# Fitting a minibinder to an NTF2 family protein

The surface this binder covers is mostly β-sheet, with hydrophobic side chains bordered by charged residues and loops. It belongs to a bacterial nuclear transport factor 2 (NTF2) family protein, and the 65-residue minibinder lays its second and third helices across it.

Target sequence: MSIQKMKEMFREMVISKNAALIPYYYHQEFLLYTNEQVTNYDEFLRSHQKYYATDIQYNVAYDEEAWVEQGNKLAGRVFITTSTKDTPPQKIEVILIAHYREDKLYRLWELTYPDWSKLPAFKE

Starting binder: MSKEEQQEKFKKLSKKFFKAYEKAKKNGTEEDVKKVFNEFFKEMRKAGIEKEKILKFAKKLIKKF

Structure prediction before any mutation:
Amino acid sequence: MSIQKMKEMFREMVISKNAALIPYYYHQEFLLYTNEQVTNYDEFLRSHQKYYATDIQYNVAYDEEAWVEQGNKLAGRVFITTSTKDTPPQKIEVILIAHYREDKLYRLWELTYPDWSKLPAFKE
Amino acid sequence: MSKEEQQEKFKKLSKKFFKAYEKAKKNGTEEDVKKVFNEFFKEMRKAGIEKEKILKFAKKLIKKF
């Protein structure tokens, strides 16, 4: 249940760069804990509207053996590949724990390798 | 760092985390529990714990919670 919802979100929102789907997949009280940073819903929405308006392309692959689901929580590993016209593809490994509330992402804890915020594609 | 050193650091961090988690769950708020999760991921990365061990532990955590 939660695994398929997360895969759907990656396919429909991330790969398609459709930030309008954020309210559909993410709880309004959403908090993201990534690499030591905390991001609330409004910050999350604004950053994705910004990045989805650029030429960054996203692809997602899954470590299918890593999924564990218990009630409204899941853990796993995903691989996000980013690319632009001017940069070679960059693979980002993501280890995550997610909590769902009301069938939407309520809390997400991530460690990314490398740190996504230091990648050239995400710098101004 | 050797695999033995990695395992010993991981055991110490895991024990510290479970103790803090149980305390926060029993006596704290939802935010206190979230802080414990965040601190644990931070400490494991800072200590140089291999990604595979972190993943294995994350999988164990959600079965317990």

Every structure and effect described here comes from computation rather than measurement. Each variant edits the parent sequence, meaning the best binder so far, and only improvements are carried forward.

## 1. L55→Y and I62→M

On helix 3, L55 rests against target A66, R77 and I95, and I62 against target V68, E69 and K73 through A75. Following both edits, the complex shows greatly impaired predicted binding. No reliable pose emerges. Tyrosine may be too bulky, but either edit could be responsible.

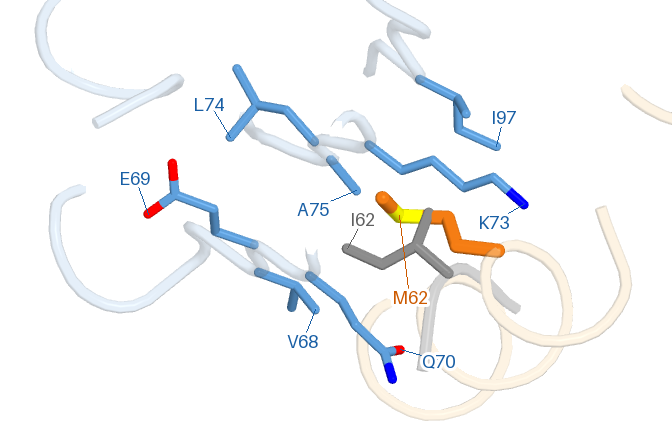
I62→M near target V68, K73 and A75, with the old side chain gray, the new one orange and target residues blue. Throughout, dashed lines are the polar contacts of just the one model drawn; the text counts only contacts that most of the models share.

## 2. K59→Y

K59, also on helix 3, lies against target A66 and V68. With tyrosine installed, the binder is expected to prove far inferior. Its placement becomes uncertain, perhaps because a rigid ring cannot fit where flexible lysine does.

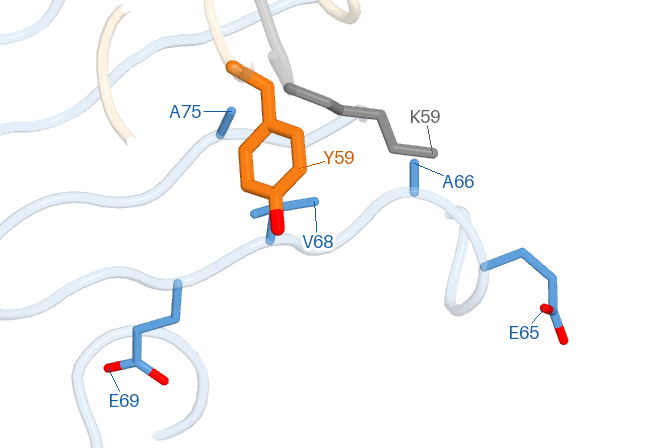
K59→Y, overlaid on the earlier pose, near target E65, A66 and V68.

## 3. E31→F and R45→I

On helix 2, E31 forms a salt bridge with target R107. R45 touches target L111 and hydrogen-bonds to N35 and the T112 backbone. Set against the parent sequence, this variant is a much weaker predicted binder. It has no dependable pose, and neither hydrophobic replacement can supply the old polar bonds, a plausible cause.

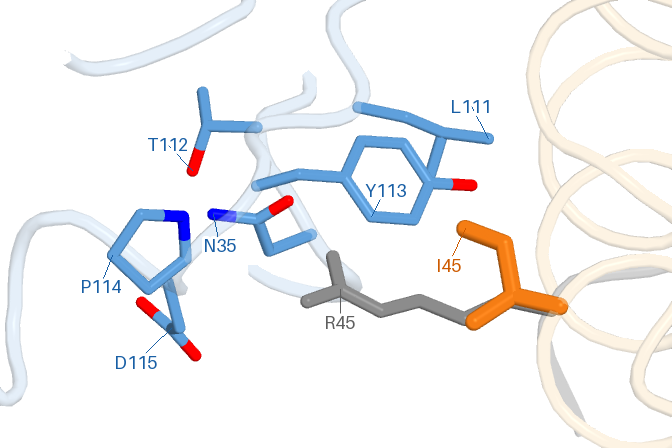
R45→I, overlaid on the earlier pose, near target N35, L111 and T112.

## 4. K34→N

K34, on helix 2, leans on target W109 and the positively charged R107. Following the edit, modelled binding improves greatly, and N34 joins the parent sequence. Asparagine keeps only the W109 contact, so the gain probably comes from relieving repulsion with R107.

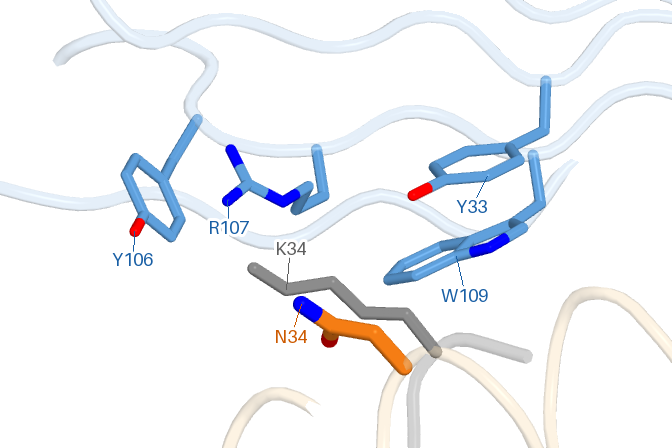
K34→N beside target R107 and W109.

## 5. K59→E

This edit reverses the charge of the lysine touching target A66 and V68. With glutamate installed, the binder is predicted to be far inferior. E59 retains V68 but loses A66. Its negative charge may also sit poorly near target E65.

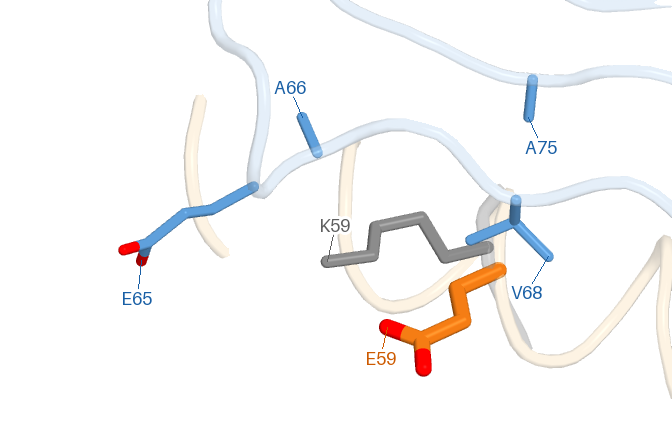
K59→E beside target E65, A66 and V68.

## 6. F41→V

From helix 2, F41 spans target I95 through I97 and W109 through L111. The valine variant is computed to bind much more weakly than the parent sequence. V41 reaches only L111, probably leaving a gap over the hydrophobic center of the sheet.

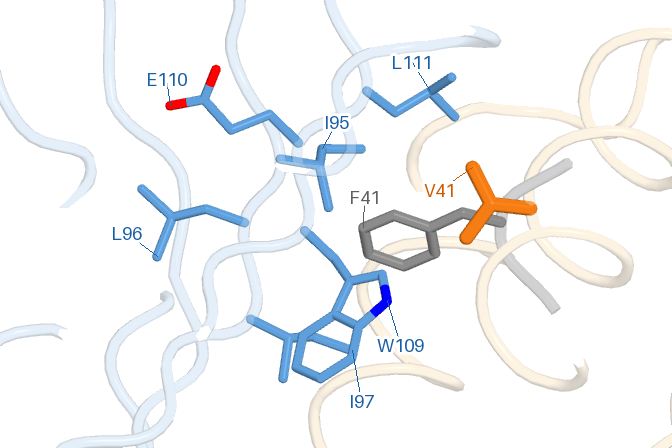
F41→V over target I95, I97, W109 and L111.

## 7. R45→Q and K59→S

R45 bonds to target N35 and the T112 backbone, while K59 meets target A66 and V68. Following these edits, predicted binding is severely impaired. Q45 keeps N35 and L111 but loses T112, and S59 touches only V68. Reduced reach or lost positive charge at either position could explain the drop.

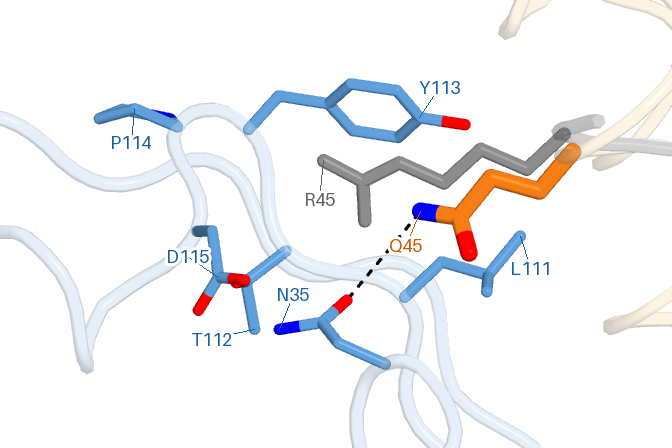
R45→Q near target N35, L111 and T112.

## 8. N34→F

N34 touches only target W109. With phenylalanine installed, the binder is expected to prove superior, and F34 is carried forward. The ring nestles among target H99, Y106, R107 and W109, likely burying more surface without restoring lysine's repulsion. Binder F40 also picks up target I97.

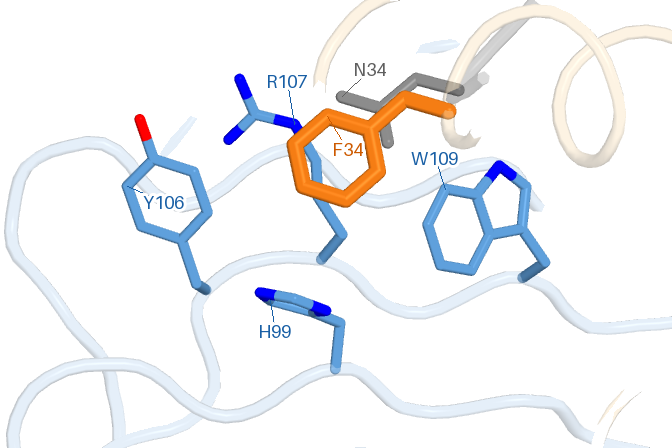
N34→F among target H99, Y106, R107 and W109.

## 9. K59→R and F65→L

K59 contacts target A66 and V68, and the backbone of the binder's terminal F65 hydrogen-bonds to target Q70. Set against the parent sequence, this variant is an equivalent predicted binder, so neither edit is kept. R59 adds a bond to the A66 backbone, and L65 settles against target Q70 and K73. These extra contacts bring no evident benefit, though arginine may preserve what lysine supplies.

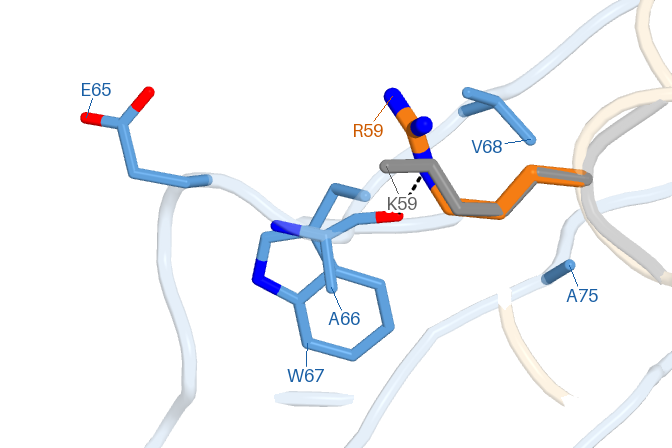
K59→R beside target E65, A66 and V68.

## 10. F37→L

F37, on helix 2, covers target K73, I97 and W109. Following the edit, the complex shows impaired modelled binding. L37 no longer reaches K73, and binder F40 loses target I97. Leucine is still hydrophobic, but apparently fills this space less well.

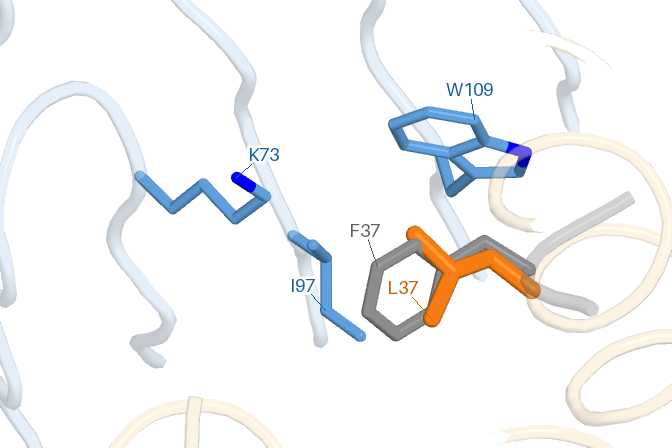
F37→L against target K73, I97 and W109.

## 11. F41→I and R45→V

F41 covers the sheet's center, while R45 engages target N35 and L111 through Y113. With both edits installed, the binder is predicted to be far inferior. Each new residue touches only target L111. Short, branched side chains seem unable to bridge the distance, consistent with F41→V, though the separate costs are unknown.

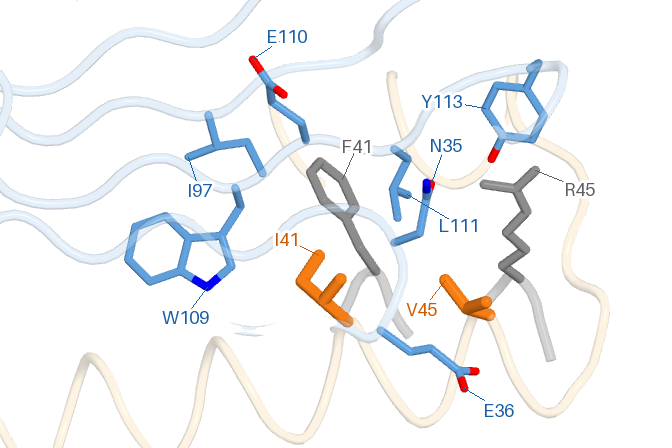
F41→I and R45→V near target N35, I97, W109 and L111.

## 12. F34→D

F34 sits among target H99, Y106, R107 and W109. The aspartate variant is a weaker predicted binder than the parent sequence. D34 gains a salt bridge to R107 and a backbone hydrogen bond to W109, but gives up H99 and Y106. The new polar bonds apparently do not repay the loss of ring packing.

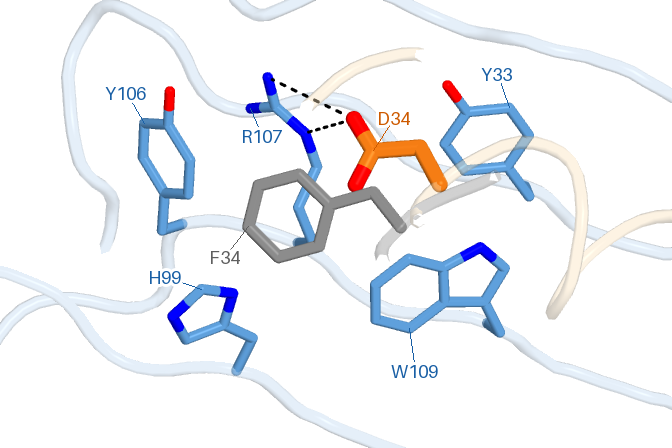
F34→D among target Y33, H99, Y106, R107 and W109.

## 13. F34→Y

This edit adds a hydroxyl to the ring lying against target H99, Y106, R107 and W109. Following it, computed binding is impaired. Y34 touches the same residues, so the contacts do not explain the result. One possibility is the cost of stripping water from the hydroxyl.

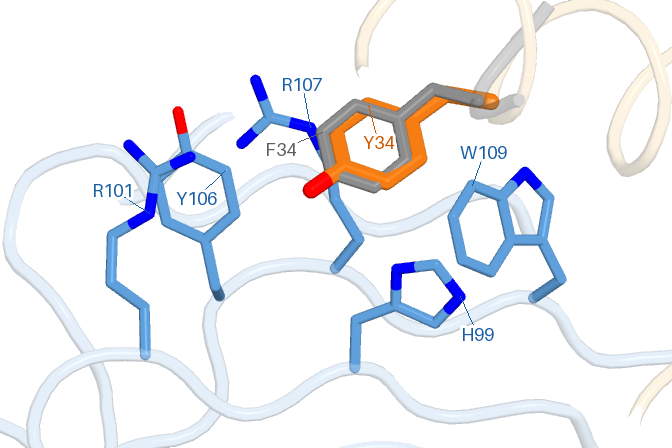
F34→Y among target H99, Y106, R107 and W109.

## 14. A58→Y and I62→H

On helix 3, A58 faces target I97, and I62 meets target V68 and K73 through A75. With both rings installed, the binder is expected to prove far inferior. It cannot be placed with confidence. Crowding where alanine sat is plausible, but so is a poor fit for polar histidine.

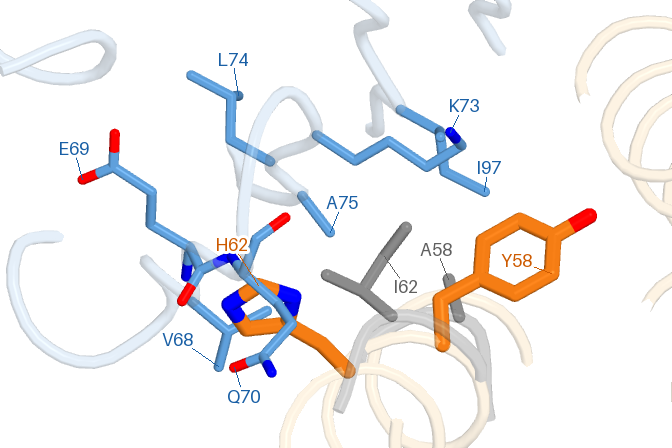
A58→Y and I62→H, overlaid on the earlier pose, near target V68, A75 and I97.

## 15. N38→Q and K51→P

N38, on helix 2, hydrogen-bonds to target Y33 and W109. K51, early in helix 3, touches target Y113 and forms a salt bridge with E93. Set against the parent sequence, this variant is a stronger predicted binder, and both edits are kept.

Those polar bonds disappear: Q38 rests on Y33, and P51 on target E93, I95 and Y113. Proline is often tolerated near the start of a helix and may fit snugly here, but neither edit can be credited alone.

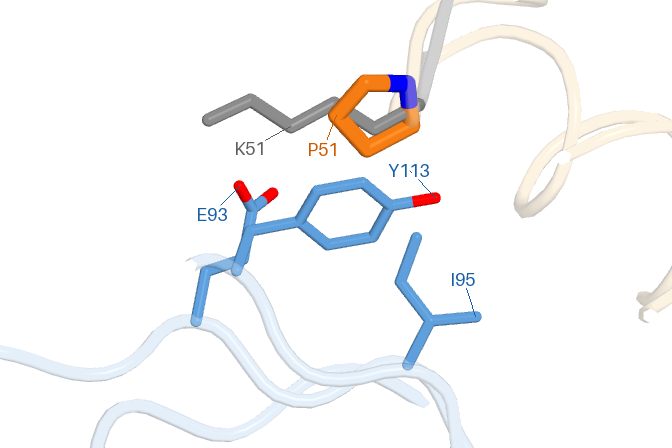
K51→P against target E93, I95 and Y113.

## 16. F34→H and R45→E

F34 occupies the patch around target Y106 and W109, and R45 bonds to target N35 and T112. Following both edits, predicted binding falls sharply. No trustworthy pose is available. A smaller, more polar ring and a reversed charge may weaken both ends of helix 2's grip.

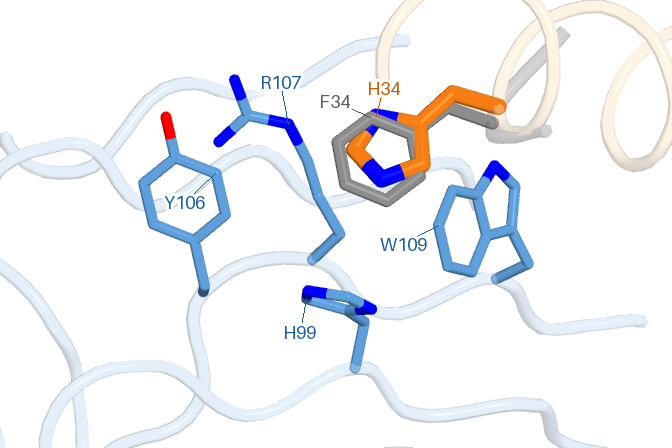
F34→H, overlaid on the earlier pose, near target H99, Y106, R107 and W109.

## 17. R45→Y

Besides bonding to target N35 and the T112 backbone, R45 lies along L111 and Y113. With tyrosine installed, the binder is expected to prove inferior. Y45 preserves all these interactions, so its contacts offer no clear explanation. The missing charge may matter, as may binder E30 losing its hold on target H99.

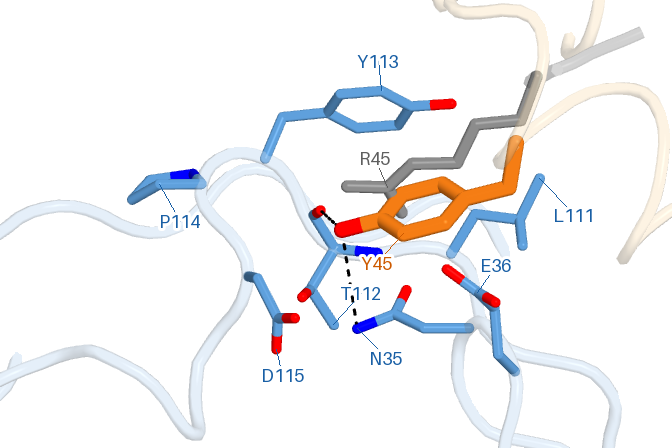
R45→Y near target N35, L111, T112 and Y113.

## 18. E52→D

E52, on helix 3, forms a salt bridge with target R77. The aspartate variant is predicted to bind about as well as the parent sequence and is not kept. D52 lies near the like charge of target E93 but maintains the bridge, suggesting that either acid can serve.

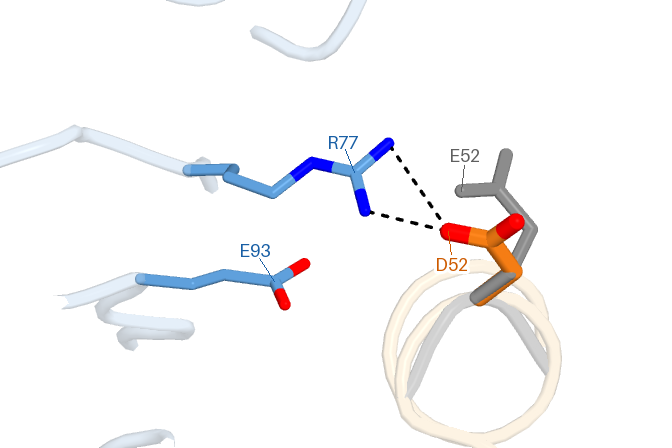
E52→D beside target R77 and E93.

## What this target wants

The best design is variant 15, which carries K34→F, N38→Q and K51→P relative to the start. It has a confidently modelled interface and far better predicted binding than the starting binder.

Final binder: MSKEEQQEKFKKLSKKFFKAYEKAKKNGTEEDVFKVFQEFFKEMRKAGIEPEKILKFAKKLIKKF

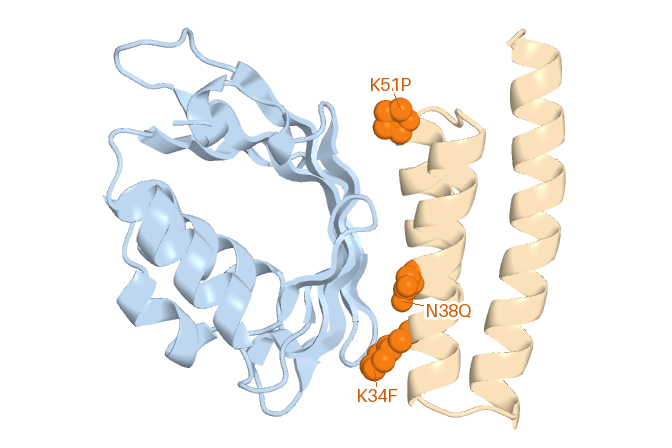
The final complex, with the target pale blue, the binder pale orange and side chains that differ from the start as orange spheres.

The predictions favor phenylalanines at binder positions 34, 37 and 41, forming a stripe along helix 2 over the sheet around target I97 and W109. Smaller aliphatic residues fare worse at 37 and especially at 41. At 34, lysine beside target R107 is strongly disfavored, and even tyrosine falls short of phenylalanine.

Around this stripe, they favor arginine at binder position 45, reaching target N35 and the T112 backbone, and a long, positive side chain at 59 rather than glutamate or tyrosine. Either acid suits position 52, opposite target R77, while binder Q38 and P51 are supported only as a pair. Keeping the binder's L55, A58 and I62 and avoiding rings there looks prudent, although that evidence comes entirely from combined edits.